# Tuning a nanobody against a Bacillales monooxygenase

Our target is a monooxygenase from Bacillales: MIITHAELQVNPAKEEEFLAEIRTLIAASKQEEGNVDYSLKRDVENPNHFTMIEMWKDMDAVQSHNNSEHFKAFGAKAQAFLAGPLAVRMFEGQELKLS

Here is the starting nanobody, numbered sequentially like the target: QWQLVESGGGLVQAGGSLRLSCTASGFLSMMYNLGWYRQTAGNEREWVALISIFGIMAYADSVKGRFTISRDNAKNTVYLQMNSLKPEDTAVYYCTAGYSSSYRDRGRRYWGQGTPVTVSS

This is the structural model for those sequences.
Amino acid sequence: MIITHAELQVNPAKEEEFLAEIRTLIAASKQEEGNVDYSLKRDVENPNHFTMIEMWKDMDAVQSHNNSEHFKAFGAKAQAFLAGPLAVRMFEGQELKLS
Amino acid sequence: QWQLVESGGGLVQAGGSLRLSCTASGFLSMMYNLGWYRQTAGNEREWVALISIFGIMAYADSVKGRFTISRDNAKNTVYLQMNSLKPEDTAVYYCTAGYSSSYRDRGRRYWGQGTPVTVSS
């Protein structure tokens, strides 16, 4: 399983536009066969910073997502509402089963 | 494993143009930032240009208006179109890849072997 933390810095004047576009991205990304989870979190200490927490079956699923039309469509609009570059961390692991 | 493979360097007269390309393979094909640095003899590598996976571009002041960076995510390839070349652009050009999209990031960067560019007056 691949876990991705993608940090987005949002121009506060454009937050409403960002949230509208990111909701579309979230909905489409959850329909991808290799997607396990795709959820947006806000940083309480830096409220202009959001992190997409993503879980993928494998690296092929990540690559398919990065080449998807919904990812490209979001990316084409990113200059309108992102205040800085995307910062990404990736991890490989398994969810622990706790009885 | 991984590769960054540059091409397109060579000898050109001042005022001329070259197009560099770099293809990323292995885990580097997942890198969110691709770009170019250059190095002259006896100096540190100098940043030239960076492009994010979303196509957000940044340039060093010394090349703005003359150089254009682009990427083809389907081919995992980054290009540097160098126009109006000057003798001062003579350097070894290195392709670079990284996860962070900040060009000021002190995190891990990966480097190609370099492609030499010579601009004669």

Every structure we discuss, and every verdict on binding, is computed rather than measured.

## Design 1: position 99

We begin in the binder's CDR3 with tyrosine 99 to methionine, which is predicted to leave binding about the same. Neither version settles into a reliable position on the target, so we have no contacts to compare. The starting sequence remains the incumbent, our best so far.

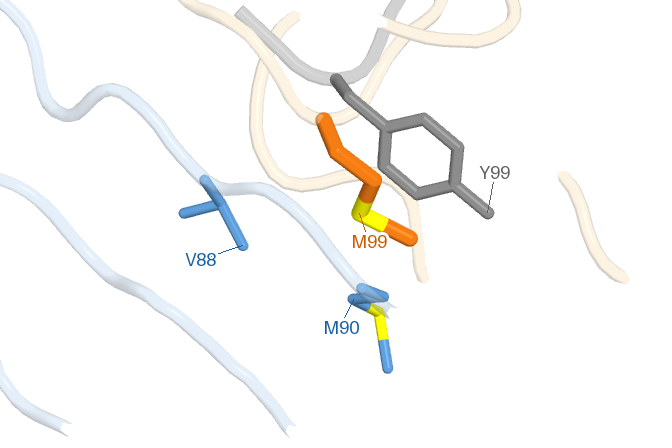
Tyrosine 99 to methionine near target Val88 and Met90, with the old side chain gray, the new one orange and target residues blue. Each close-up shows one of several predicted models, with close polar atoms joined by dashes; some don't hold up in repeat predictions, and the text doesn't count them.

## Design 2: position 32

Tyrosine 32 to glutamine, in CDR1, is expected to hurt. Perhaps the aromatic ring offers something a flexible amide cannot, but with both placements uncertain, that is only a guess. We keep the tyrosine.

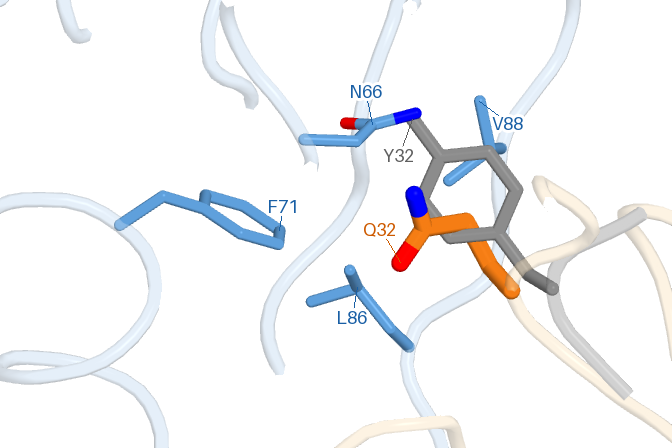
Tyrosine 32 to glutamine, with target Asn66, Phe71, Leu86 and Val88.

## Design 3: position 99

Back in CDR3, tyrosine 99 to tryptophan makes little predicted difference. The larger ring leaves the binder's placement unresolved, and the incumbent stays.

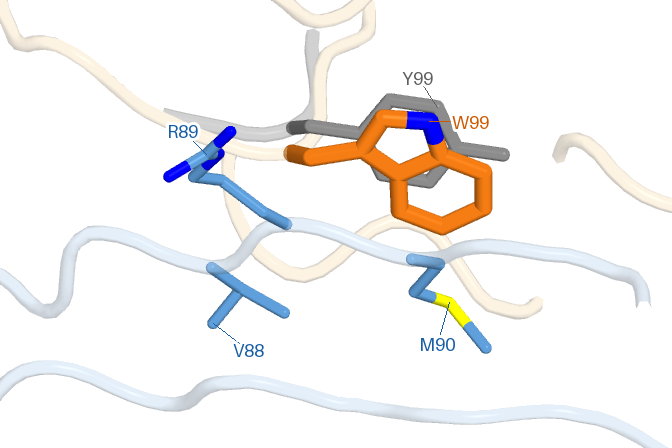
Tyrosine 99 to tryptophan, with target Val88, Arg89 and Met90.

## Design 4: positions 99 and 101

Now take two CDR3 mutations, tyrosine 99 to phenylalanine and serine 101 to glycine. Together they are expected neither to help nor to hurt.

This time we can read the contacts. Binder Phe99 rests against target Val88 and Met90, and its backbone hydrogen-bonds to that of Val88, while binder Gly101 finds no consistent partner. The clearer picture brings no predicted advantage, so neither mutation is kept.

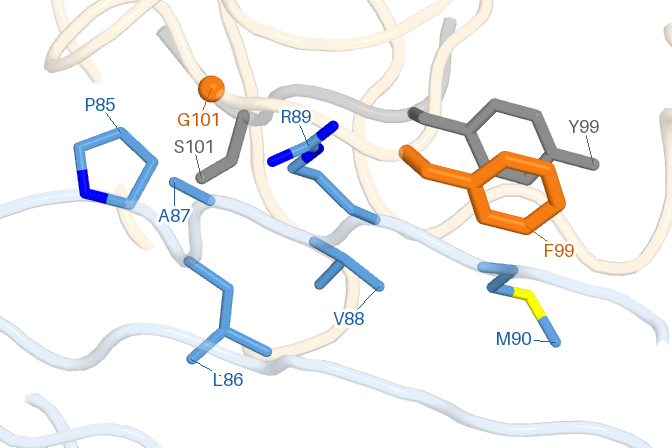
Tyrosine 99 to phenylalanine and serine 101 to glycine, beside target Pro85 through Met90.

## Design 5: position 101

With serine 101 to valine, predicted binding holds steady. A greasy branch replaces a hydroxyl in CDR3, but no dependable docking emerges, and we leave the incumbent alone.

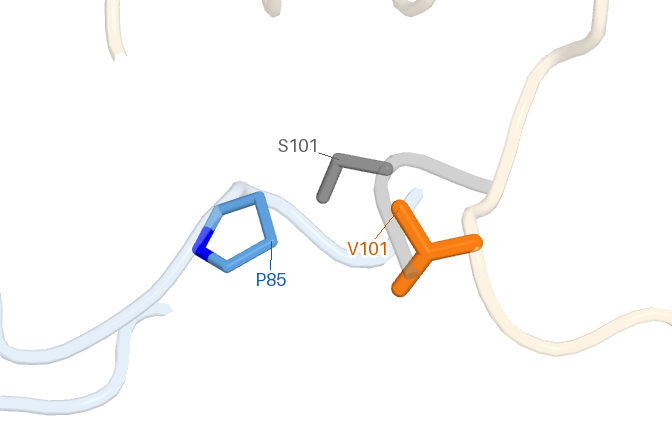
Serine 101 to valine near target Pro85, with the old binder laid onto the new pose.

## Design 6: positions 55 and 102

Glycine 55 to valine in CDR2, paired with serine 102 to asparagine in CDR3, is expected to be neutral. The complex is too uncertain to tell us what either side chain does, and both are dropped.

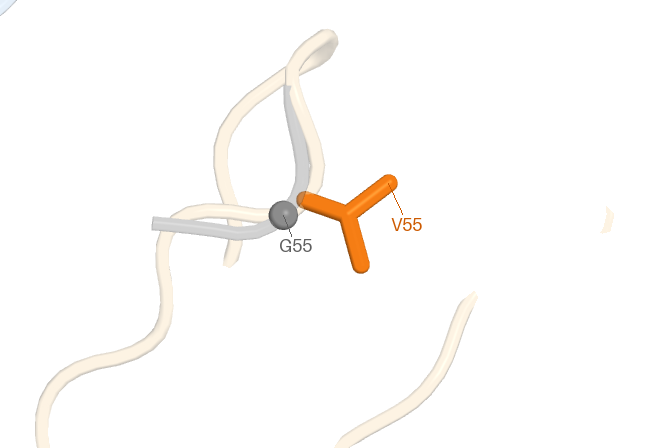
Glycine 55 to valine, with no target residue near enough to draw.

## Design 7: position 100

What about serine 100 to glycine? Binding is predicted to stay much as it was. Glycine generally loosens a loop, but we have no trustworthy CDR3 contacts to interpret, and the serine stays.

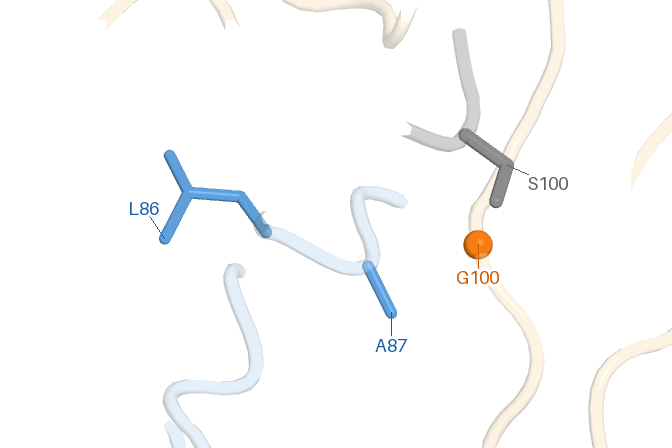
Serine 100 to glycine, with target Leu86 and Ala87.

## Design 8: position 100

Serine 100 to aspartate also has little expected effect. Adding a negative charge leaves the docking in doubt, so we still hold the starting sequence.

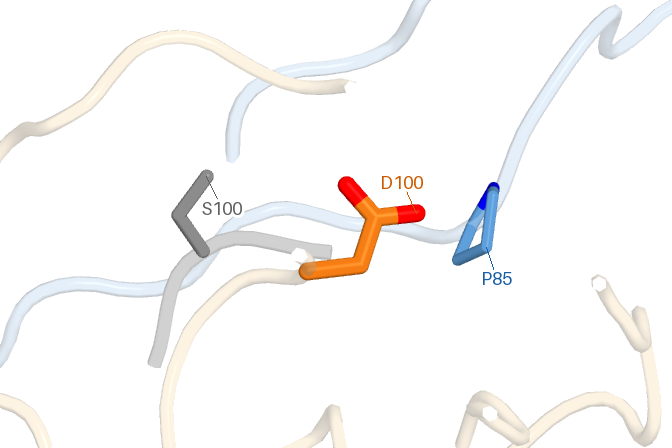
Serine 100 to aspartate near target Pro85, with the old binder superimposed on the new pose.

## Design 9: position 57

In CDR2, methionine 57 to alanine is predicted to strengthen binding, and this design becomes the incumbent.

The binder now takes up a defined position, yet its Ala57 only grazes target Pro85. That contact hardly explains the gain. One possibility is that the long methionine was keeping neighbouring CDR2 residues from seating against the target.

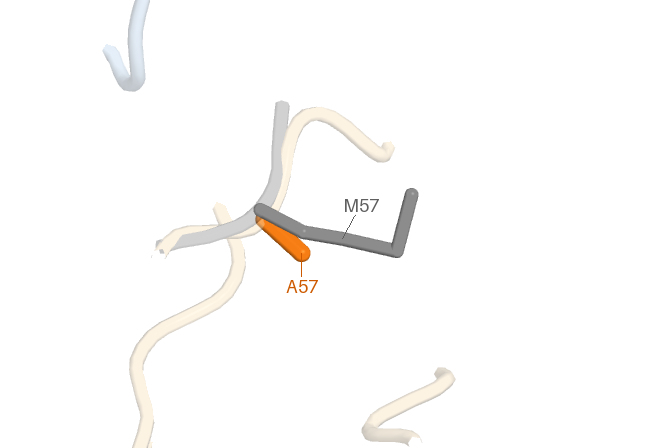
Methionine 57 to alanine, with the old binder laid onto the new pose and no target residue close enough to draw.

## Design 10: position 54

Carrying Ala57 forward, we try phenylalanine 54 to glutamate, which is expected to hurt badly.

In the incumbent, this CDR2 ring nestles against target Phe71, Phe74, Gly75 and Ala78 on a helix, and Leu82 and Leu86 in the following loop. With glutamate, the binder loses its defined placement. Burying a charge in so oily a patch would probably be costly.

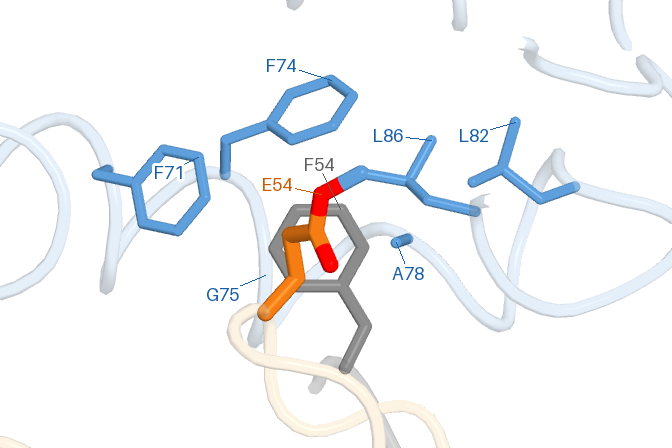
Phenylalanine 54 to glutamate, among target Phe71, Phe74, Leu82 and Leu86.

## Design 11: position 54

Phenylalanine 54 to methionine is predicted to weaken binding too, though less severely. Methionine is hydrophobic, yet the docking again becomes uncertain. We can infer that this patch favors the ring's broad, rigid shape as well as its greasiness, and Phe54 stays.

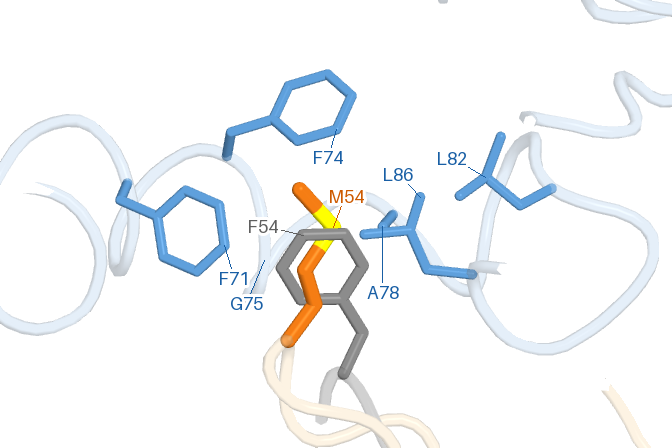
Phenylalanine 54 to methionine, among target Phe71, Phe74, Leu82 and Leu86.

## Design 12: positions 32 and 56

Next come tyrosine 32 to threonine and isoleucine 56 to leucine, a pair expected to hurt.

In the incumbent, Tyr32 of CDR1 hydrogen-bonds to target Asn66 and leans on both Asn66 and Val88. Ile56 of CDR2 covers target Ala78, Gln79, Leu82, Gly84 and Pro85. The mutant has no reliable placement. Threonine may be too short, or leucine may branch awkwardly, but we cannot separate the two, and we keep neither.

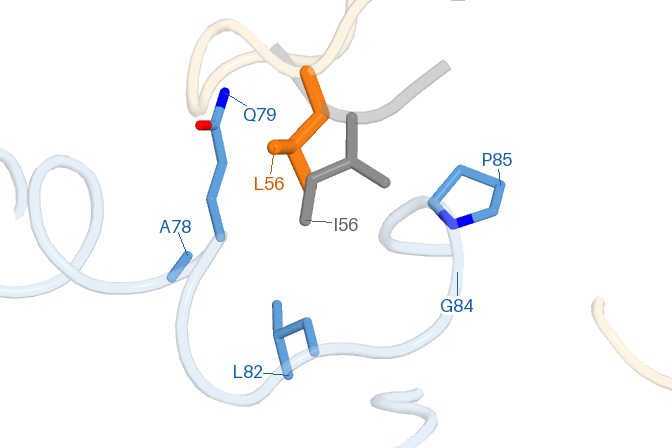
Isoleucine 56 to leucine, with target Ala78, Gln79, Leu82, Gly84 and Pro85.

## Design 13: position 31

Methionine 31 to glycine, in CDR1, is expected to help, and it joins Ala57 in the incumbent.

The methionine has no lasting target contact, and the glycine merely brushes target Asn66 and Val88, so consider the neighbours. Binder Met30 gains a backbone hydrogen bond to Asn66. Binder Tyr32 leaves Asn66 and Val88 for target Met90, and binder Ser52 comes against target Leu86. A small, flexible residue plausibly lets the loop settle differently.

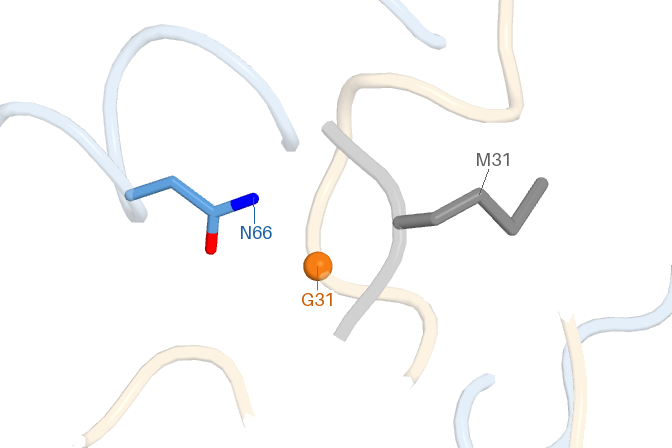
Methionine 31 to glycine, beside target Asn66.

## Design 14: positions 52 and 102

Serine 52 to aspartate and serine 102 to aspartate together strengthen predicted binding, and both enter the incumbent.

In CDR2, Asp52 keeps serine's contacts with target Pro85 and Leu86 and adds a hydrogen bond to the Leu86 backbone. A carboxylate is a natural acceptor for a backbone NH. Binder Phe54 also regains contact with target Leu82, while Asp102 in CDR3 has no stable target partner. The new bond is a tempting explanation, but neither mutation is tested alone.

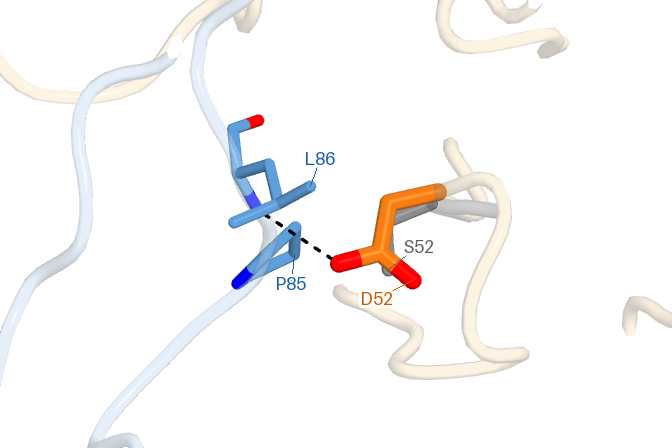
Serine 52 to aspartate, beside target Pro85 and Leu86.

## Design 15: positions 31 and 100

Glycine 31 to lysine, with serine 100 to glutamate, is predicted to weaken binding.

Where glycine makes only glancing contact, Lys31 forms a salt bridge with target Glu54 and lies against target Asn66 and Phe71. Binder position 100 skims the surface either way, and binder Tyr99 gains a backbone hydrogen bond with target Val88.

But notice the cost. Binder Phe27 leaves target Met59, and the binder's Met30 and Tyr99 lose their hydrogen bonds to target Asn66 and Glu7, respectively. Those losses may outweigh the gains, though either mutation could be responsible. The incumbent stands.

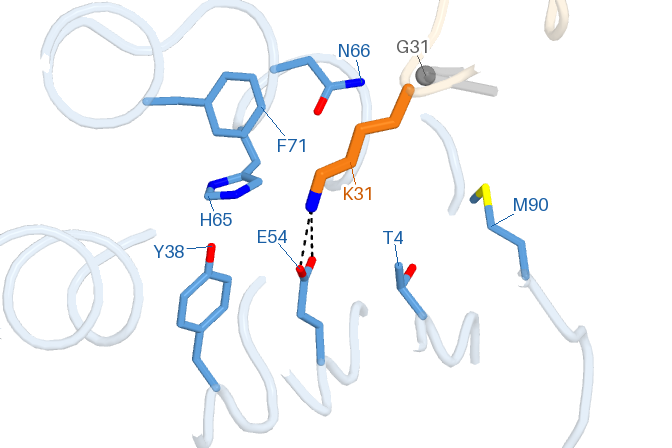
Glycine 31 to lysine, with target residues including Glu54, Asn66 and Phe71.

## Design 16: position 56

Isoleucine 56 to tyrosine, in CDR2, is expected to hurt. Tyrosine keeps contact with target Gly84 and Pro85 but gives up Ala78, Gln79 and Leu82. Binder Ala58 also parts from Pro85, and binder Tyr99 from target Arg89. Isoleucine's compact shape seems better suited to this junction of helix and loop, so we retain it.

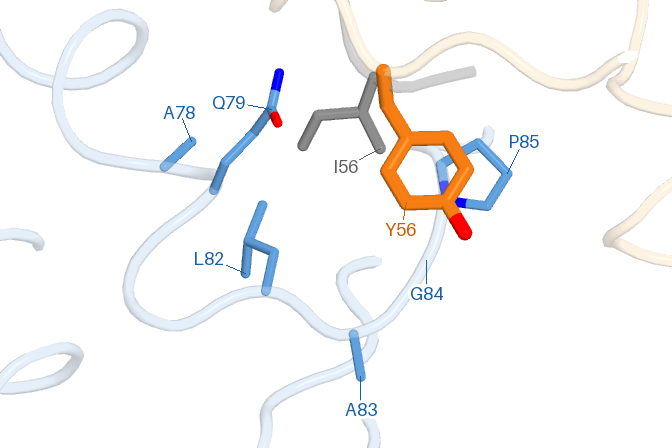
Isoleucine 56 to tyrosine, with target Ala78, Gln79 and Leu82 through Pro85.

## What this target wants

The best of the series is design 14: QWQLVESGGGLVQAGGSLRLSCTASGFLSMGYNLGWYRQTAGNEREWVALIDIFGIAAYADSVKGRFTISRDNAKNTVYLQMNSLKPEDTAVYYCTAGYSSDYRDRGRRYWGQGTPVTVSS

It carries methionine 31 to glycine, serine 52 to aspartate, methionine 57 to alanine and serine 102 to aspartate. It is predicted to bind far better than the start, with moderate confidence in the modelled interface.

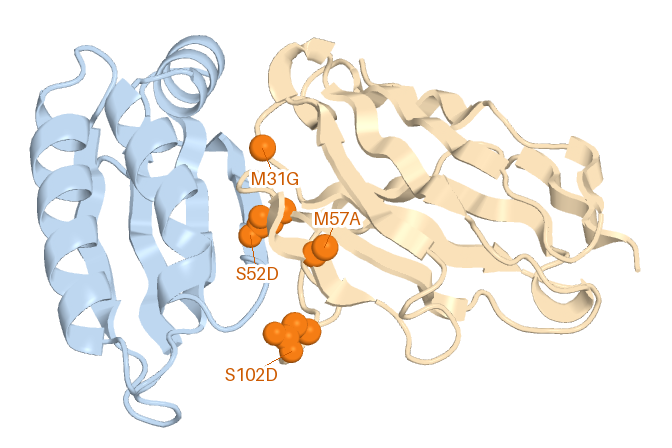
The whole final complex, with the target pale blue, the binder pale orange and side chains that differ from the start as orange spheres.

So what do the predictions favor? In CDR2, they favor an aromatic Phe54 on the target's hydrophobic patch and a branched Ile56 beside it, with Ile53 against target Asn66 and Phe71. Binder Asp52 and Asn33 supply polar groups for the backbone of target Leu86.

In CDR1, Phe27, Met30 and Tyr32 lay large side chains across target Met59, Val62 and Met90. In CDR3, Tyr103 meets target His49, and Tyr99 lies along the target strand from Ala87 to Arg89 while hydrogen-bonding to Glu7. Other bulky residues at 99 look neutral, though they are tried only on the starting sequence.

The predictions also favor small residues at binder positions 31 and 57, apparently to let their neighbours fit. They argue against a charge or a flexible chain at 54, a bulky ring at 56, and trading established contacts for a new salt bridge.